# Fitting a minibinder to a mixed polar and nonpolar site on a hydrolase

The site on this hydrolase poses a problem of mixed chemistry. Along its helices, methionine, phenylalanine and leucine lie among asparagines and arginines. A binder has to cover the greasy side chains while offering partners to the polar groups it takes out of water.

Target sequence: MDTKGNRIIAVDFDGTLHMGTWPEIGDVNMTVFNFCRNEQLNGSRLILWTNRDGEQLEDAVAWCKERGLEFDAVNENLPELIELYGNDCRKINADIYIDDKAVNPIRRRQIAGLTSLNPYDNPTDRETFAQIQKQKETERKESNQNEETEKNSESDIQTEKARETET

Starting binder, 74 residues: GLEPKDYKYMYIFFEIIEKEGYKIVKVEAIIMKLDGKIYPVEILVTLPKDKKLSDLEYMKLLDKAQKRVVELAQ

Folding the sequences together gives this model.
């Protein structure tokens, strides 16, 4: 709750507001987008809580704004709550958290459906991990080898994935 | 315009209705005023079965429905 009693919603971006593969922005997730939009129409506060930073974060905020969704805060707590408590902890204070990697510990059905915690079973995470591994290999080779590695690395990074969401 | 304090709720919904050979995008907007009176608006768009509205086209329909229901409820 904010200081006026409005509900606070923290929402992730990648895999939550859109269905694309990081670092790209894919199709809008209409279910989540419309939920957030309707909540704001009824006075709820909306916080974007994402691992994106710098230019990629600015792009995400602009992408949402172009589509009519604006945030009361981005990766930070609401200013009036920071003032009320006298601190700004790393956890976002919200009443609802919307994230494709969230598990609700009270809803046993959701926990049972996520009992496999293998990080490589999530296509977005698997592709992200593969990109990081490739980046590290390229950086190692830059000290002594240049042309062949550069050509191959660029062609491999731009693989697209089809969206699978139905709502 | 209306502010959240001026109504009990406002909701805007969309639904895709599949038909034989075509589909209908249905957007509904509803305001309940503080006195409990309800103001509904509906927008229907007919599309070929294989056609899809872009994300921005969907958002324009939601915005249009919102503007119409606010005008109706004022």
């Amino acid at each position: 709750m904010d200081t006026k009693g409005n509900r606070i919603i923290a929402v992730d971006f990648d895999g939550t507001l859109h269905m694309g593969t990081w670092p790209e922005i894919g199709d809008v997730n209409m279910t989540v987008f419309n939920f957030c939009r309707n909540e704001q129409l009824n006075g709820s506060r909306l916080i974007l809580w994402t691992n994106r930073d710098g230019e990629q974060l600015e792009d995400a905020v602009a992408w949402c704004k172009e589509r009519g969704l604006e945030f009361d805060a981005v990766n930070e707590n609401l200013p009036e709550l920071i003032e009320l408590y006298g601190n700004d902890c790393r956890k976002i204070n919200a009443d609802i958290y919307i994230d494709d990697k969230a598990v609700n510990p009270i809803r046993r059905r959701q926990i049972a459906g996520l009992t496999s915690l293998n990080p490589y079973d999530n296509p977005t995470d698997r592709e992200t991990f593969a990109q990081i591994q490739k980046q590290k290999e390229t950086e190692r080779k830059e000290s002594n080898q240049n042309e062949e590695t550069e050509k191959n690395s660029e062609s491999d990074i731009q693989t697209e994935k089809a969206r699978e969401t139905e709502t | 315009g209306l502010e959240p304090k001026d109504y009990k709720y406002m909701y805007i919904f969309f639904e895709i209705i599949e038909k034989e050979g075509y589909k209908i995008v249905k957007v509904e907007a509803i305001i309940m005023k503080l006195d409990g009176k309800i103001y509904p608006v509906e927008i229907l768009v007919t599309l070929p079965k294989d056609k899809k509205l872009s994300d921005l086209e969907y958002m324009k329909l939601l915005d249009k429905a919102q503007k119409r229901v606010v005008e109706l409820a004022q």

All structures and outcomes here are model predictions, with no experimental check. Each mutant is compared with the parent, the best design up to that point.

## The binder's outer strands and helix

M32E+P40E+K51E is computed to be favorable. None of these binder positions had a steady target contact before. Now Glu32 grazes target Thr167, Glu40 makes a backbone hydrogen bond with target Arg163, and Glu51 sits near the like charge of target Asp156. The pose shifts, bringing binder Gly36 and Lys37 against the target's C-terminal end. Replacing proline frees a backbone NH, which may help, but no single swap can take the credit. This mutant becomes the parent.

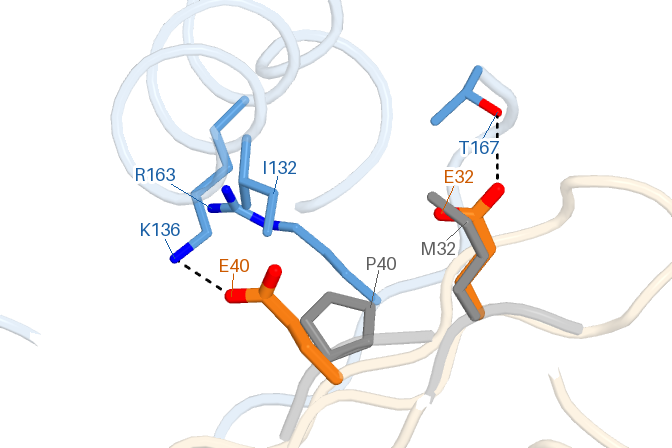
P40E and M32E with target Ile132, Lys136, Arg163 and Thr167, the old binder overlaid on the new pose; old side chains are gray, new ones orange and target residues blue. Throughout, dashed lines are the polar contacts of just the one model drawn; some don't hold up in repeat predictions, and the text doesn't count them.

Y58K ranks better and is carried forward. Binder residue 58 rests on target Met30 both before and after, since lysine's methylene groups can make nonpolar contact as the ring did. Nearby, binder Asp55 gains a salt bridge with target Arg67 and presses closer to target Asp27. The benefit may come from this adjustment around Asp55.

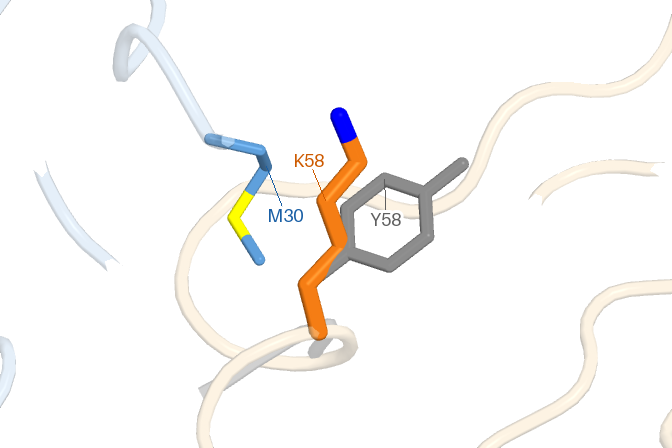
Y58K beside target Met30.

L56I+K58F+L72M is predicted to be strongly deleterious. Binder Ile56 adds target Arg67 to its contact with target Glu66, Phe58 stays on target Met30, and residue 72 moves from target Ala162 to Glu160. The pose shifts, separating binder Asp55 from target Asp27 and binder Met59 from target Val28. A poorer seating of the helix could explain the loss.

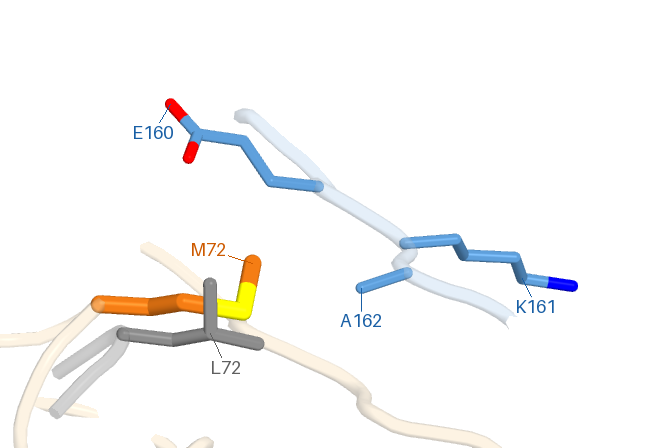
L72M with target Glu160, Lys161 and Ala162.

For E40Y+K58W+R68N the prediction is neutral, so the parent stays. Binder Glu40 only brushes the target in this parent, whereas Tyr40 lies against target Arg163 and hydrogen-bonds to its backbone. Trp58 still covers target Met30, and binder residue 68 makes no steady contact in either form. Position 58 can evidently hold a large ring, at least in this combination.

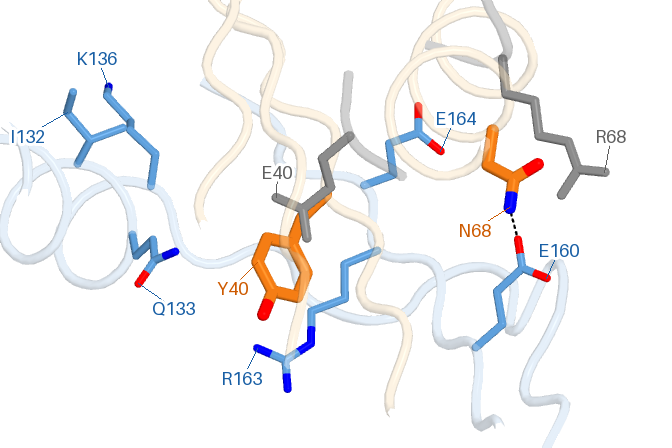
E40Y and R68N with target Ile132, Gln133, Lys136, Glu160, Arg163 and Glu164.

## The binder's loops and the start of its helix

P4N+D35V+K58R ranks far worse, and the model cannot place the binder reliably. In the parent, Pro4 nestles against target Asn42 and Gly43, Lys58 meets target Met30, and loop residue Asp35 has no steady partner. Losing proline's rigidity may loosen the N-terminal loop, though either other swap could be responsible.

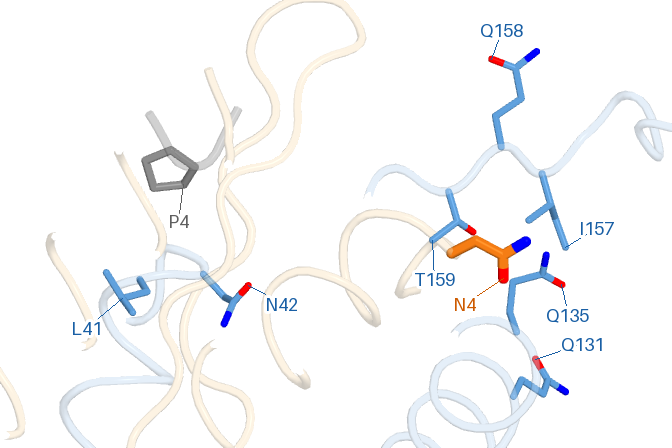
P4N overlaid on the parent's pose, with target Leu41, Asn42, Gln131, Gln135 and Ile157 to Thr159.

D55L is expected to reduce affinity sharply, leaving no dependable binding pose. Binder Asp55 lies near target Asp27, so removing its charge might look attractive. However, it also hydrogen-bonds to the backbone of target Val28 and forms the salt bridge with target Arg67. A leucine side chain can do neither, which probably outweighs any relief from repulsion.

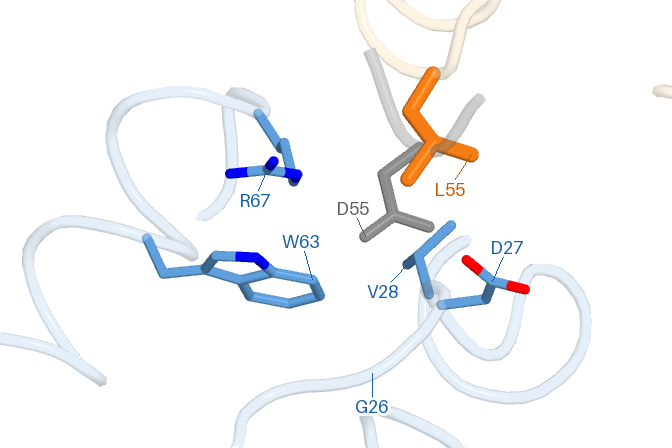
D55L with target Gly26, Asp27, Val28, Trp63 and Arg67.

E15M+D35E+L56V is computed to be highly unfavorable, and the binder's placement becomes uncertain. Of the replaced residues, only Leu56 steadily touches the target, at Glu66. Valine is shorter and less suited to a helix, so it may weaken this corner, but its effect cannot be separated from the others.

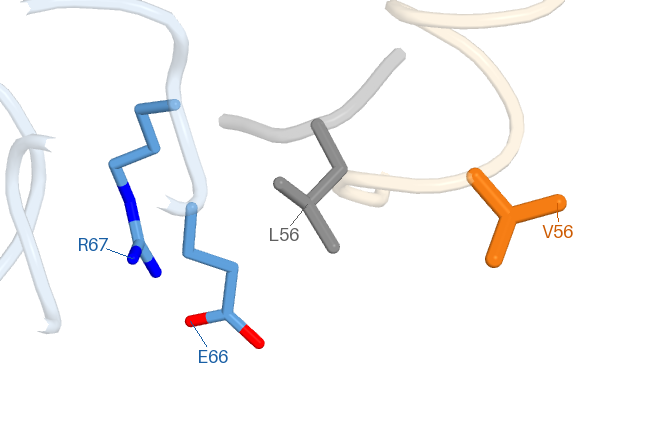
L56V overlaid on the parent's pose, with target Glu66 and Arg67.

With P4I+E40K+L62M, the design ranks much worse. Binder Ile4 loses proline's contacts with target Asn42 and Gly43, Lys40 only skims target Lys161 to Arg163, and Met62 reaches target Asn34 as well as Arg37. The pose shifts, and binder Phe13 leaves target Phe129. The lost contacts are plausible causes, as is placing lysine near positive target residues.

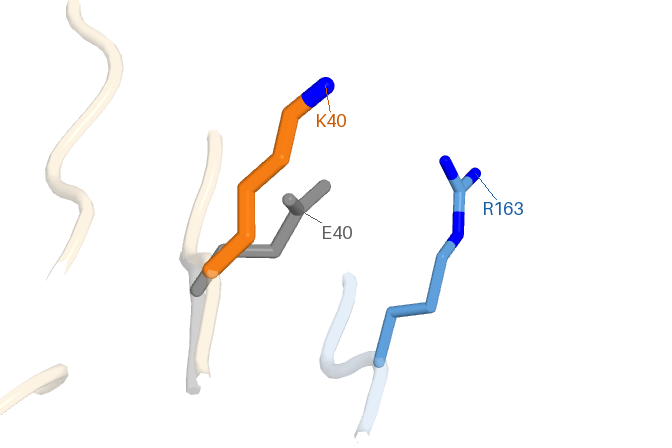
E40K beside target Arg163, with the old binder overlaid on the new pose.

## The binder's first strand and its surroundings

Y11F is predicted to be severely damaging. Binder residue 11 keeps its contact with target Asn38 and gains one with target Phe129, so the contacts do not explain the result. The only chemical difference is the tyrosine hydroxyl, which appears to matter even though it makes no steady hydrogen bond to the target.

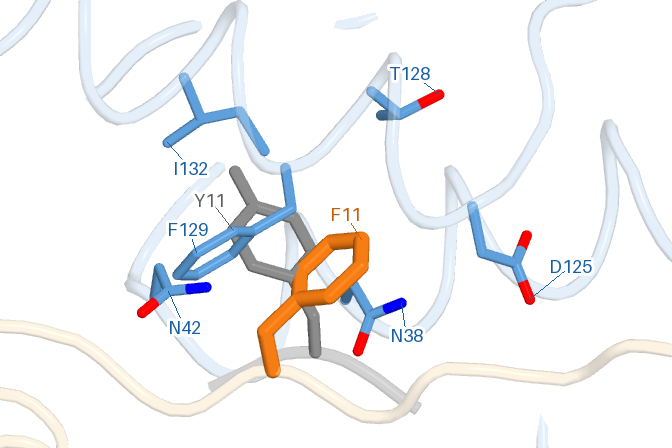
Y11F with target Asn38, Asn42, Asp125, Thr128, Phe129 and Ile132.

M10L ranks worse. The backbone of binder residue 10 still hydrogen-bonds to target Asn42, but its side chain no longer rests on target Leu41. Branched leucine probably lacks the reach of flexible methionine. New contacts elsewhere, including a salt bridge from binder Glu32 to target Arg140, do not compensate.

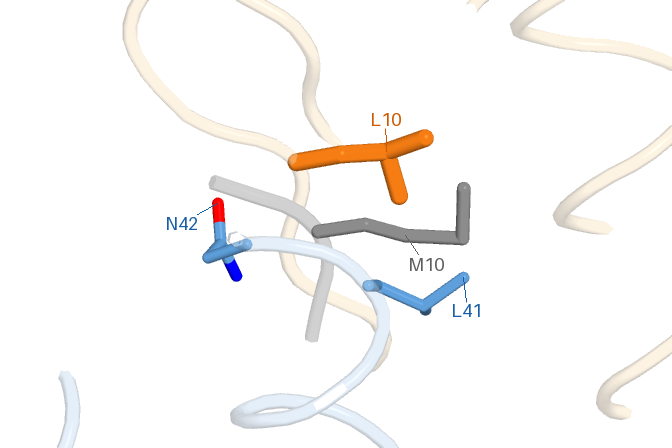
M10L with target Leu41 and Asn42.

The prediction for I12F+Y39F+R68E is strongly unfavorable, with no trustworthy model of the complex. Binder residues 39 and 68 have no steady target contacts in the parent, while the backbone of Ile12 hydrogen-bonds to target Asn34 and Asn38. A bulky ring might push the strand away from these amides, although the other swaps could disturb the binder's own fold.

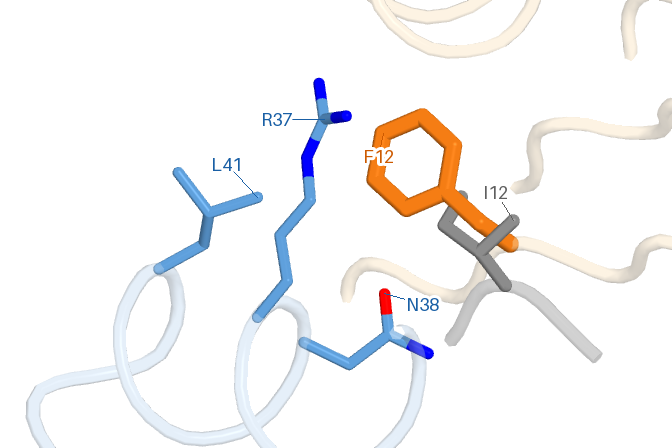
I12F with target Arg37, Asn38 and Leu41.

V70F is predicted to be tolerated, with essentially no change, and is not adopted. Neither side chain at this position on the binder's helix steadily reaches the target, which may be why the extra bulk matters so little. Binder Gln66 loses its contact with target Leu41 at no evident cost.

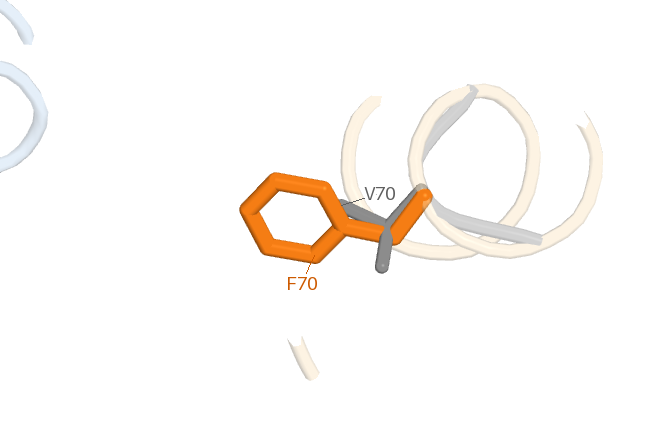
V70F, with the old binder overlaid on the new pose and no target residue near enough to draw.

## The nonpolar patch and its polar neighbors

Y7N+E15F+M59L is computed to be very unfavorable, and the model finds no convincing way to dock it. In the parent, Tyr7 lies against target Leu41 and hydrogen-bonds to its backbone, Glu15 has no steady contact, and Met59 spans target Val28, Met30, Phe33 and Arg67. Asparagine lacks tyrosine's reach and leucine lacks methionine's pliability, so separate parts of the interface may suffer together.

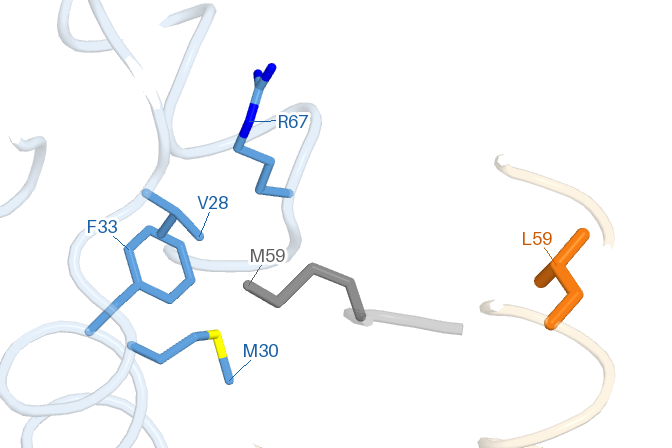
M59L overlaid on the parent's pose, with target Val28, Met30, Phe33 and Arg67.

E28D+I30A+M59D is expected to reduce affinity greatly, again without a reliable pose. Shortening binder Glu28 puts its salt bridge with target Lys136 at risk, and Ala30 removes most of the side chain that touched target Phe129. Asp59 would bring a charge into a largely nonpolar patch, where shedding water is costly. Any of these could account for the drop.

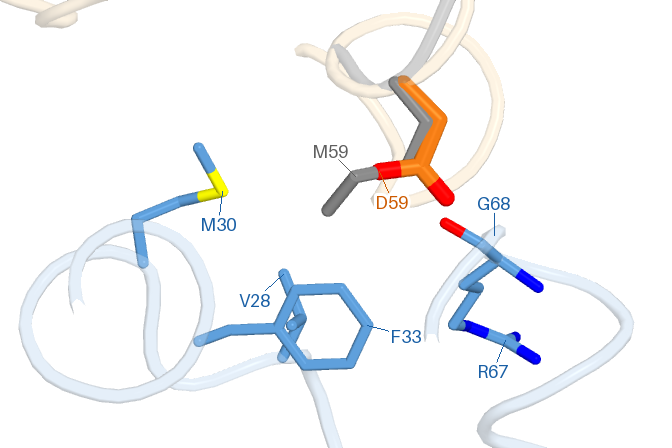
M59D overlaid on the parent's pose, with target Val28, Met30, Phe33, Arg67 and Gly68.

I12T is predicted to be deleterious. Binder Thr12 keeps the backbone hydrogen bonds to target Asn34 and Asn38, and its hydroxyl adds bonds to both and to target Arg37. Meanwhile, binder Leu62 slips from target Arg37 to Asn34. The new bonds may simply replace bonds to water, failing to repay the loss of isoleucine's nonpolar bulk.

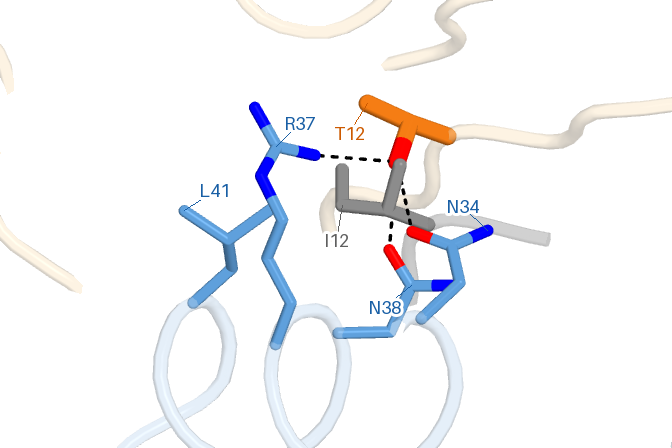
I12T with target Asn34, Arg37, Asn38 and Leu41.

E28R+D55E+R68H ranks worse. Binder Arg28 gives up the salt bridge with target Lys136 and leans on target Phe129 instead. Glu55 preserves the bonds to target Val28 and Arg67 but fits less closely, and His68 gains a hydrogen bond with target Glu160. Charge reversal at position 28 is a plausible cause, though it is not tested alone.

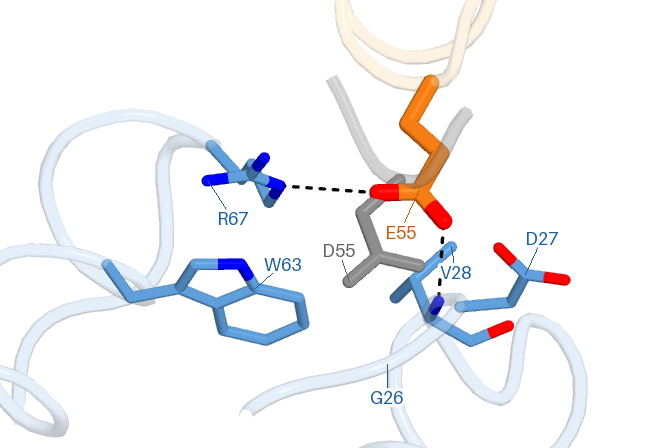
D55E with target Gly26, Asp27, Val28, Trp63 and Arg67.

## The whole interface

The best design overall is M32E+P40E+K51E+Y58K. It ranks far better than the starting binder, and its interface is predicted with confidence.

Final sequence: GLEPKDYKYMYIFFEIIEKEGYKIVKVEAIIEKLDGKIYEVEILVTLPKDEKLSDLEKMKLLDKAQKRVVELAQ

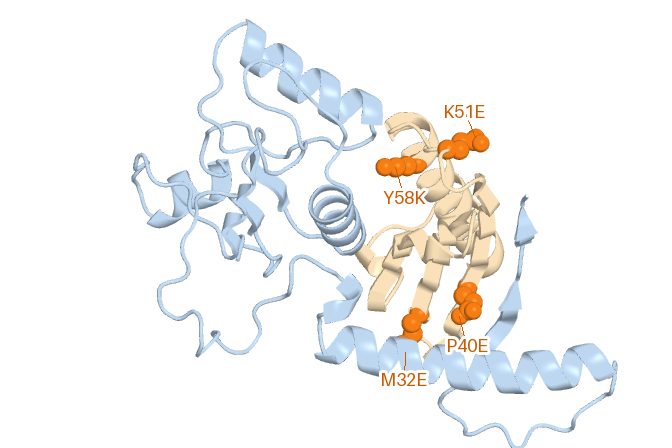
The final complex, with the target pale blue, the binder pale orange and side chains that differ from the start as orange spheres.

The predictions favor a binder that engages this target with both a strand and a helix. On the strand, backbone hydrogen bonds reach target Asn34, Asn38 and Asn42. Single swaps support methionine at binder position 10 against target Leu41, tyrosine over phenylalanine at 11, and isoleucine over threonine at 12.

On the helix, they favor a carboxylate at position 55, facing target Arg67 and the Val28 backbone, and lysine over tyrosine at 58, beside target Met30. Flexible, nonpolar Met59 fills the adjoining patch, while binder Leu62, Asp63 and Gln66 surround target Arg37. Binder Pro4, Tyr7, Glu28, Ile30, Leu56 and Met59 also look worth keeping, although that evidence comes only from combined swaps.

The modelled results argue against making position 55 nonpolar, and more tentatively against burying a charge at 59 or putting a positive residue opposite target Lys136. They also caution against assuming that a similar side chain is a safe substitute, or that extra hydrogen bonds will raise predicted affinity.